User: The target is a bacterial mRNA interferase: MTAVYLRRDVVDVILDPRVGSEQKGTRPCLIVQNDVGNQYAPTTIVVPFTDLKNVKKMYPTLVKVDAGEGGLALDSAALCAQIVTIDKSRIKKKRGTVSETTMEEIEEALKISLDLH

The starting nanobody, numbered sequentially along its chain, is: QVQLVESGGGSVQAGGSLRLSCAASGTTFGVLLYGWFRQAPGKEREGVAALRTTSGKTYYADSVKGRFTVSLDNAKNTVYLQMNSLKPEDTALYYCAAMSFLTSKRLKSSNYQYWGQGTQVTVSA

Folding the sequences together gives this model.
Amino acid sequence: MTAVYLRRDVVDVILDPRVGSEQKGTRPCLIVQNDVGNQYAPTTIVVPFTDLKNVKKMYPTLVKVDAGEGGLALDSAALCAQIVTIDKSRIKKKRGTVSETTMEEIEEALKISLDLH
Amino acid sequence: QVQLVESGGGSVQAGGSLRLSCAASGTTFGVLLYGWFRQAPGKEREGVAALRTTSGKTYYADSVKGRFTVSLDNAKNTVYLQMNSLKPEDTALYYCAAMSFLTSKRLKSSNYQYWGQGTQVTVSA
């Protein structure tokens, strides 16, 4: 039985390169797909994290997550405007799980991103 | 780009009440959280209460739960802190603050981008 990654899990994901010699990287991502989909679909839905030092300006679609939460090594921002569907084969390993309180903020940022209420 | 001006501070005896106001102006449409903070002489600034503008949800420090209420009047862009059952330990300079992003650490002062100048609250025994 293949490991099942769940909503709120922080996982390492191999992302496609965008141009030429830019190297693809493993980036921490947050699983935001519902767990029925996570159980049965070949894909899941994620938002990537970036190192907080790379963020020049904070926006309503960003969620700050402190180092240590979810296994993140650095103070990070979840980029909730960058909603990505991935094949589960791109997931390398689980780092941890974010708190329910952090997930509430992620959900608010996703609503802002998608103009949902 | 957000300006915050506090008012309503003063002196009161223990057990009394005060209502602080914070008038917000500028690009307030992007503000996601308003917070109240306080700093007593010789102490670190601490979070007191916060309010999420999109839902009205409120957050309180344990030390003020049940005594303080934060609220927002959207029409006036004014945030209030109703302080009841005041204690001498509540004596501090009170600040209004705002942030335009999300975090689970809603009472952490380093997350707030915009700050008022503060209003003094003094509670005598």
């Amino acid at each position: 039985m293949t490991a099942v990654y769940l909503r709120r899990d922080v996982v390492d994901v191999i992302l496609d390169p965008r141009v030429g010699s830019e190297q693809k990287g493993t980036r921490p991502c947050l699983i935001v797909q519902n767990d029925v989909g996570n159980q049965y679909a070949p894909t899941t839905i994620v938002v990537p994290f970036t190192d907080l030092k790379n963020v020049k300006k904070m926006y309503p679609t960003l969620v700050k997550v402190d180092a240590g939460e979810g296994g993140l090594a650095l103070d990070s921002a979840a980029l909730c405007a960058q909603i990505v569907t991935i094949d589960k084969s791109r997931i390398k390993k689980k780092r941890g799980t974010v708190s329910e309180t952090t997930m509430e903020e992620i959900e608010e940022a996703l609503k802002i991103s998608l103009d949902l209420h | 780009q957000v300006q915050l001006v506090e008012s309503g501070g003063g002196s009161v005896q223990a057990g009394g009440s005060l209502r602080l106001s914070c008038a917000a102006s500028g690009t307030t449409f992007g503000v996601l959280l308003y917070g109240w903070f306080r700093q007593a002489p010789g102490k670190e600034r601490e979070g007191v209460a916060a309010l999420r503008t999109t839902s009205g949800k409120t957050y309180y420090a344990d030390s003020v739960k049940g005594r303080f209420t934060v609220s927002l009047d959207n029409a006036k862009n004014t945030v209030y802190l109703q302080m009841n059952s005041l204690k001498p330990e509540d004596t501090a300079l009170y600040y209004c603050a705002a942030m335009s992003f999300l975090t689970s650490k809603r009472l952490k002062s380093s997350n707030y981008q915009y700050w008022g100048q503060g209003t003094q609250v003094t509670v005598s025994a």

Expert: All structures and binding effects here are computed predictions, not measurements.

User: Would L102I with N111W likely compromise the nanobody's hold?

Expert: Yes, the predicted hold is far weaker. In CDR3, L102 pairs its backbone with target strand residues L62 and K64 and rests against the neighbouring helix, while N111 hydrogen-bonds to target K64. The variant cannot be placed reliably, so neither mutation can be singled out.

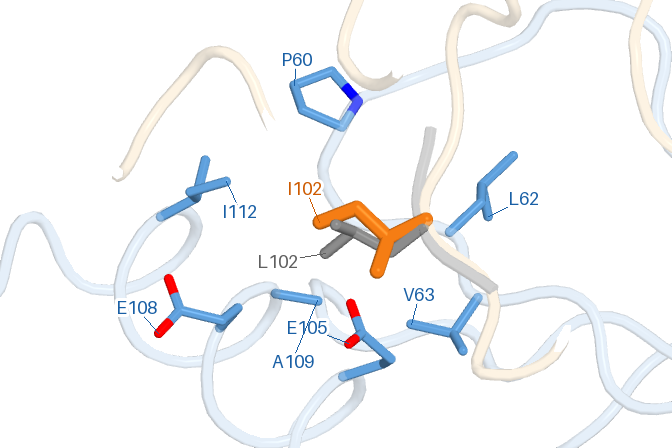
L102I near target L62, V63 and E105, with the old side chain gray, the new one orange and target residues blue. Throughout, dashed lines are the polar contacts of just the one model drawn; some don't hold up in repeat predictions, and the text doesn't count them.

User: How do G30L and L32V look for binding?

Expert: Promising: predicted binding improves, and this becomes the template. In CDR1, L30 lies against target P60, which glycine only grazes, while V32 keeps P60 but loses target I112. Covering the nonpolar proline ring may help, as may new contacts from binder F101 and Q113 to target L62 and M58.

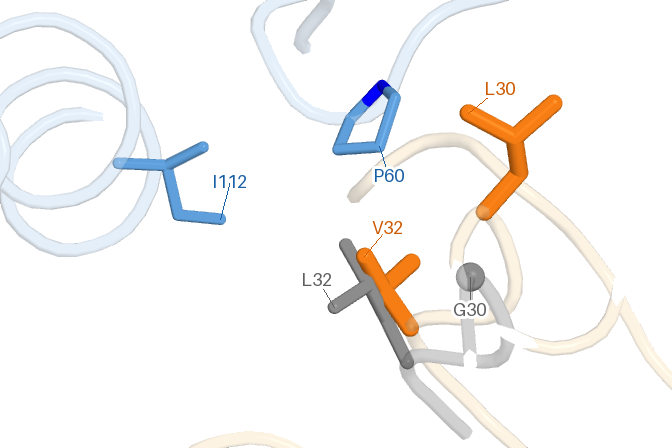
G30L and L32V beside target P60 and I112.

User: Classify the effect of S100T with L102F on binding.

Expert: Increased, in the prediction, so both mutations enter the template. In CDR3, T100 adds a hydrogen bond to the backbone of target M58. F102 keeps the strand pairing and reaches further, to target P60, E105 and I112. Its ring probably fills the space between strand and helix better, though either mutation could contribute.

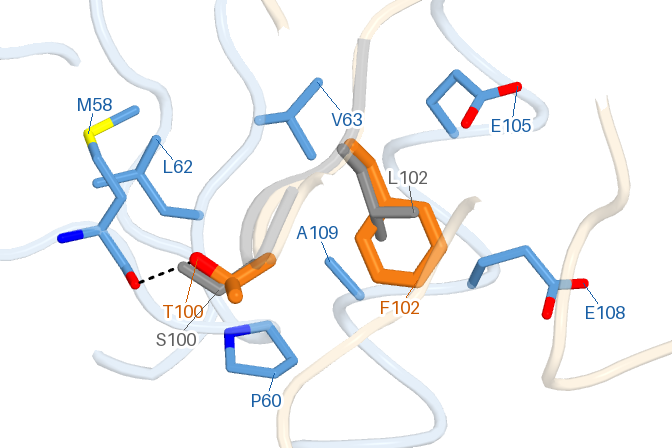
S100T and L102F among target M58, P60, V63 and A109.

User: Would R52T with R106G strengthen the grip?

Expert: No, the predicted grip weakens greatly. R52 in CDR2 forms a salt bridge with target E105, and R106 in CDR3 with E104 and E105. Neither replacement makes lasting contact. Binder K57 and Y59 engage these glutamates instead, but apparently cannot replace the arginines on this acidic helix.

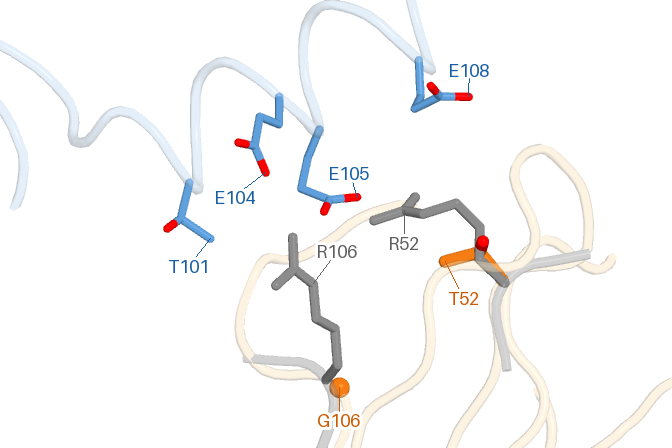
R52T and R106G facing target E104, E105 and E108.

User: Do L30Y and T54I leave binding intact?

Expert: No, they impair predicted binding. Y30 still covers target P60, but in CDR2, I54 trades threonine's hydrogen bond to target E108 for nonpolar contact with I112. Losing the hydroxyl is a plausible cost, and binder F101 also leaves target L62.

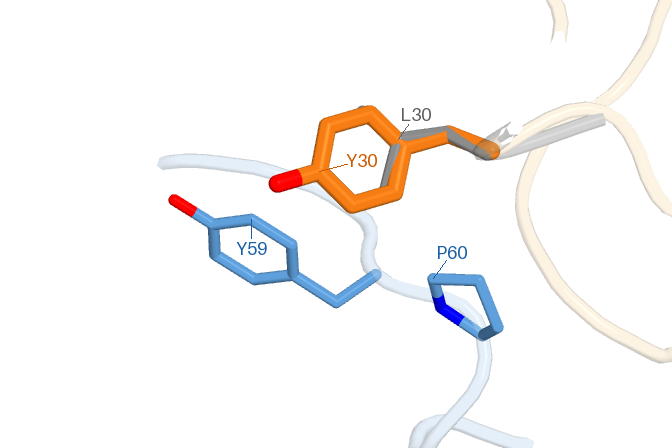
L30Y beside target Y59 and P60.

User: Does the variant with L30I and S104A gain or lose affinity against the template?

Expert: Neither; predicted affinity is conserved, and the template stays. A104 in CDR3 touches target T101 as serine does, so that hydroxyl seems dispensable. I30 only brushes target P60, suggesting that close contact here is not essential.

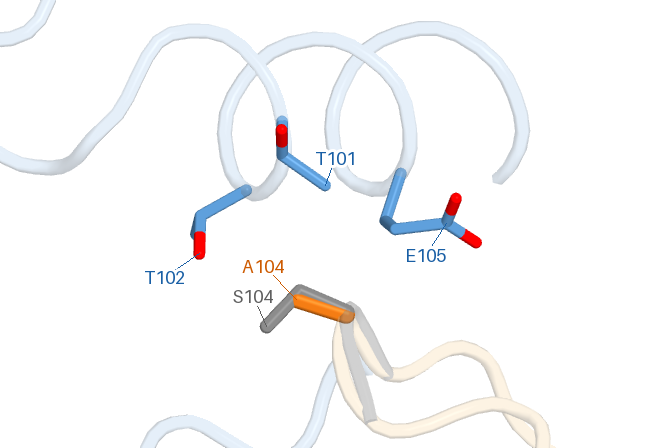
S104A near target T101, T102 and E105.

User: Would L30S with R106N likely compromise the hold?

Expert: Yes, it probably loosens. S30 largely gives up target P60, and the shorter, neutral N106 loses the salt bridges to target E104 and E105, although binder K57 picks up E104. Since I30 also withdraws from P60 without evident cost, the arginine is the likelier cause.

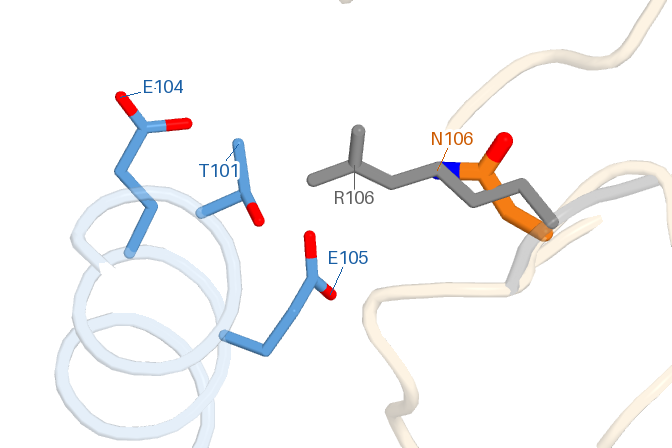
R106N near target T101, E104 and E105.

User: How does L30G with F102S look?

Expert: Poor; predicted binding deteriorates. S102 keeps the backbone pairing but loses target P60, E108, A109 and I112, while G30 also retreats from P60. Binder T54 loses its bond to target E108 too. Backbone pairing apparently needs nonpolar bulk around it.

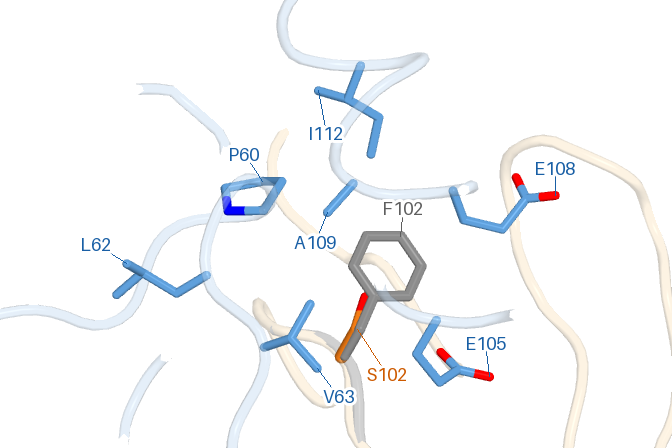
F102S among target P60, V63, A109 and I112.

User: Classify the effect of F101W with R106N.

Expert: Decreased, by a large predicted margin. In CDR3, W101 keeps target M58 and K64 but loses L62, and N106 again forfeits the arginine's salt bridges. The drop exceeds that of the other N106 variant, hinting that the larger ring fits poorly.

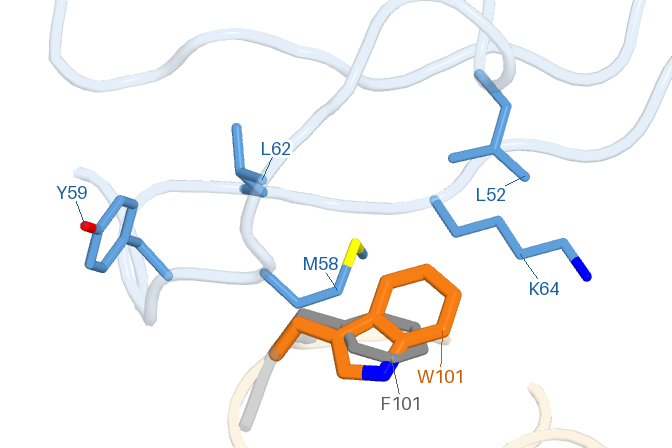
F101W near target M58, L62 and K64.

User: Would F101L with R106H strengthen the grip?

Expert: No, it is predicted to weaken. L101 keeps target M58 and L62 but no longer reaches K64. H106, likely mostly uncharged, offers a hydrogen bond to target E105 in place of salt bridges to E104 and E105. Either loss could be responsible.

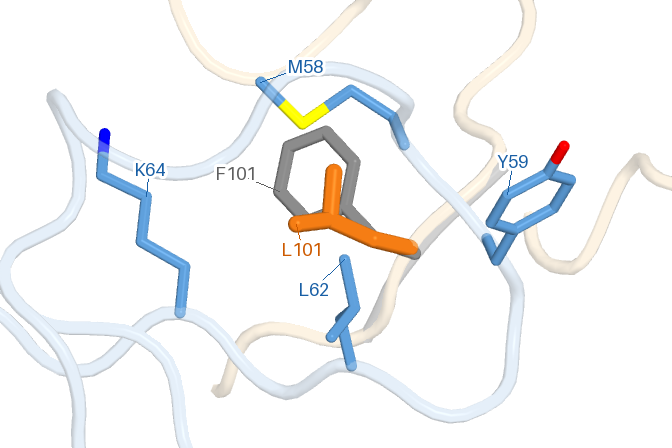
F101L near target M58, L62 and K64.

User: Do V32I and T54L leave binding intact?

Expert: No, predicted binding suffers. I32 touches target P60 just as valine does, while L54 swaps the hydrogen bond to target E108 for contact with I112. This echoes T54I and suggests that a hydroxyl suits the position better than a hydrocarbon.

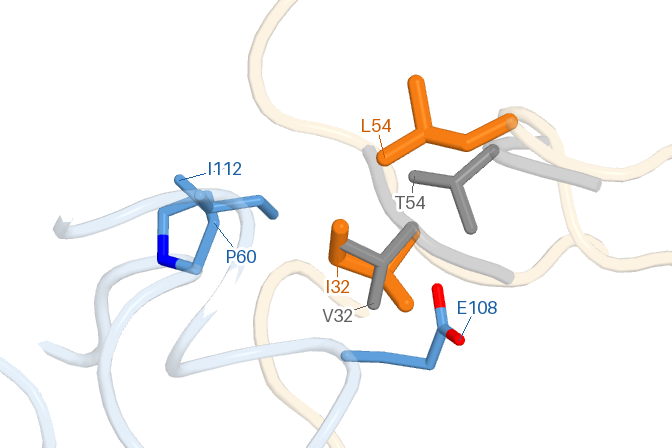
V32I and T54L near target P60, E108 and I112.

User: Does the variant with L33Y and S104V gain or lose affinity?

Expert: It gains predicted affinity and becomes the template. In CDR1, L33 makes no lasting contact, whereas the longer tyrosine hydrogen-bonds to target E105. V104 touches target T102 as well as T101, and binder K57 forms a salt bridge with target E104.

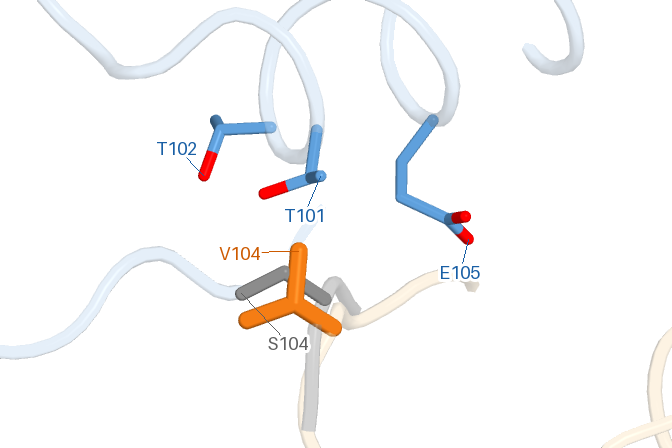
S104V beside target T101, T102 and E105.

User: Would V104S with S109A likely compromise the hold?

Expert: Unlikely; it probably stays the same, so the template is unchanged. S104 loses target T102 but keeps T101, and binder position 109 stays clear of the target. Since restoring serine appears to cost little, Y33 probably explains the preceding gain.

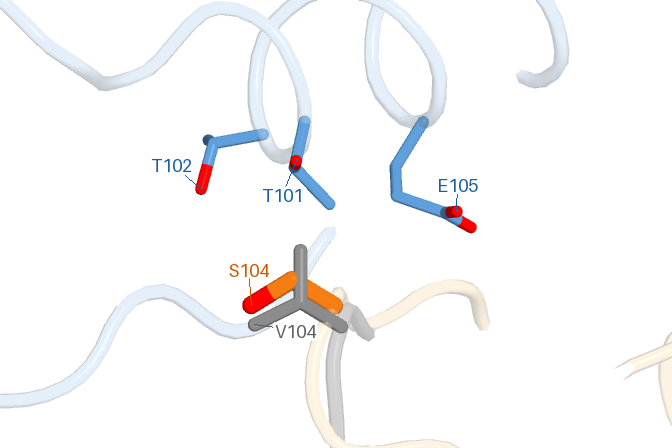
V104S beside target T101, T102 and E105.

User: How does R52Y with T103I look?

Expert: Very poor; predicted binding falls sharply. Tyrosine removes the charge that R52 pairs with target E105, and isoleucine adds bulk in CDR3, where T103 skims target K64 and E105. With no dependable placement for the variant, the cause remains uncertain.

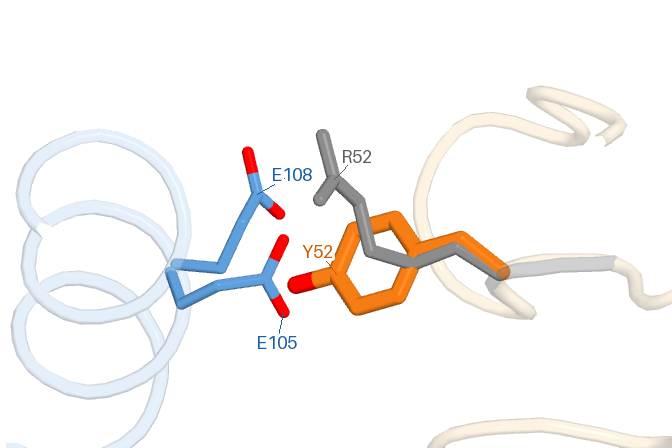
R52Y, with the variant laid onto the template's pose, near target E105 and E108.

User: Classify the effect of V104I with R106H.

Expert: Unchanged in the prediction, and the template stays. I104 keeps target T101 and T102, while H106 replaces the salt bridge to target E105 with a hydrogen bond. In this template R106 no longer bridges target E104 and Y33 also holds E105, which may make histidine tolerable.

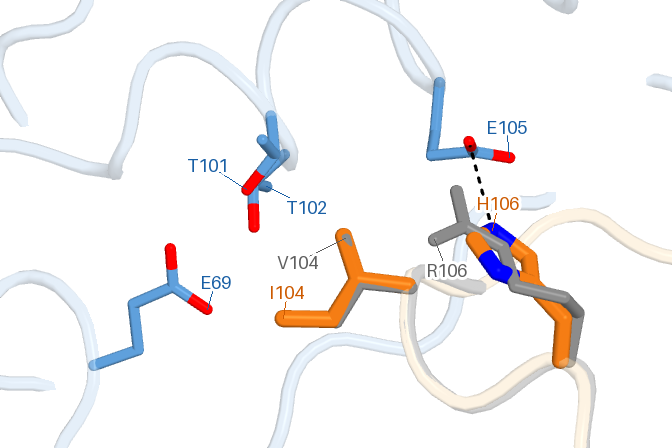
V104I and R106H near target T101, T102 and E105.

User: Would F101W with F102L strengthen the grip?

Expert: No, it is predicted to be far weaker. L102 keeps the strand pairing but loses target P60 and I112. W101 adds target L52 and L62, yet both tryptophan variants fare badly, so touching more residues need not mean fitting better.

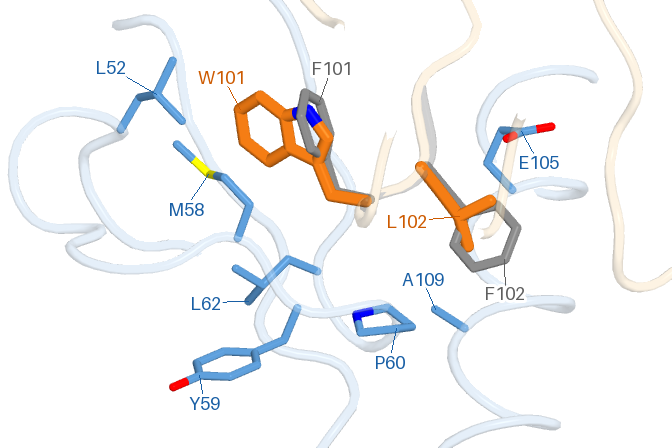
F101W and F102L among target L52, M58, P60 and L62.

User: Do Y33H and T103R leave binding intact?

Expert: No, they severely impair predicted binding, and the variant's position on the target is uncertain. Histidine may be too short for Y33's hydrogen bond to target E105, and arginine brings bulk and positive charge near target K64. Both explanations are tentative.

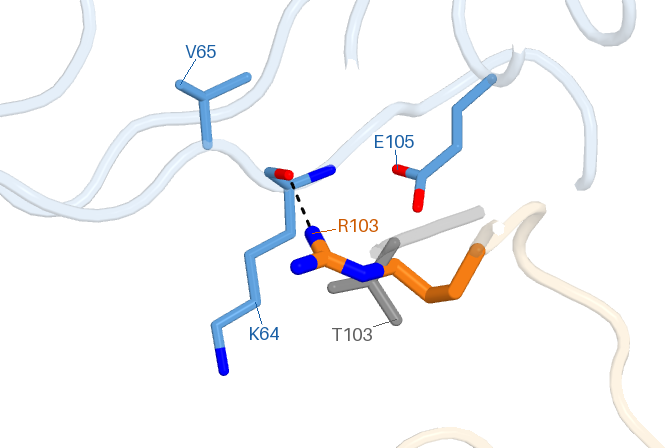
T103R near target K64, V65 and E105.

User: Does the variant with T100H and V104N gain or lose affinity?

Expert: It loses predicted affinity. H100 rests against target M58 but gives up threonine's hydrogen bond to its backbone. N104 adds hydrogen bonds to target T101 and T102, apparently without compensating. As position 104 tolerates several other residues, T100H is the stronger suspect.

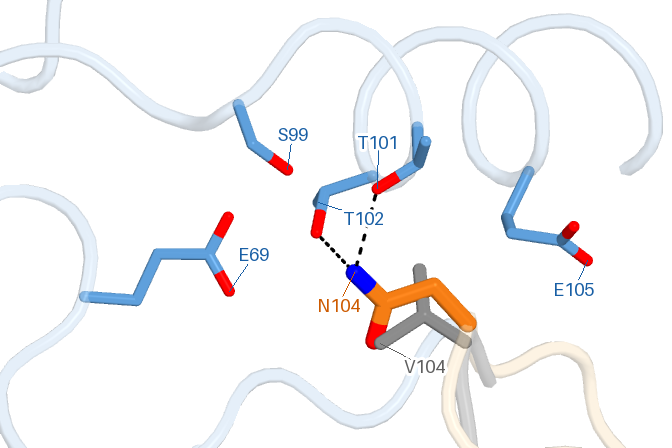
V104N near target T101, T102 and E105.

User: Which design is best overall?

Expert: The template carrying G30L, L32V, L33Y, S100T, L102F and S104V, which is predicted to bind far better than the starting nanobody, with a confidently modelled interface.

Its sequence is: QVQLVESGGGSVQAGGSLRLSCAASGTTFLVVYYGWFRQAPGKEREGVAALRTTSGKTYYADSVKGRFTVSLDNAKNTVYLQMNSLKPEDTALYYCAAMTFFTVKRLKSSNYQYWGQGTQVTVSA

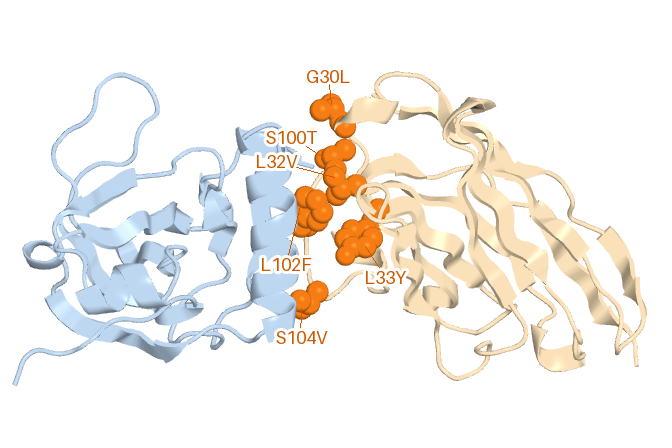
The final complex, with the target pale blue, the binder pale orange and side chains that differ from the start as orange spheres.

User: What does this target want from a binder?

Expert: The predictions favor a CDR3 that pairs its backbone with target L62 and K64 and sets a large nonpolar side chain, F102, among target P60, V63, A109 and I112. Next to it, they favor F101 against target M58 and K64, and T100 bonding to the backbone of M58. Binder L30 and V32 cover target P60, while K105 and N111 meet target D66 and K64.

The target's acidic helix suits positive charges and hydrogen-bond donors: binder R52, R106 and Y33 at E105, K57 at E104, and T54 at E108. Binder position 104 is permissive, accepting serine, alanine, valine or isoleucine.

The predictions disfavor shrinking binder F102, tryptophan at 101, hydrocarbons at 54, bulk at 103, replacing R52, and residues at 106 that cannot reach target E105. Because every variant pairs mutations, these preferences for single positions remain inferences.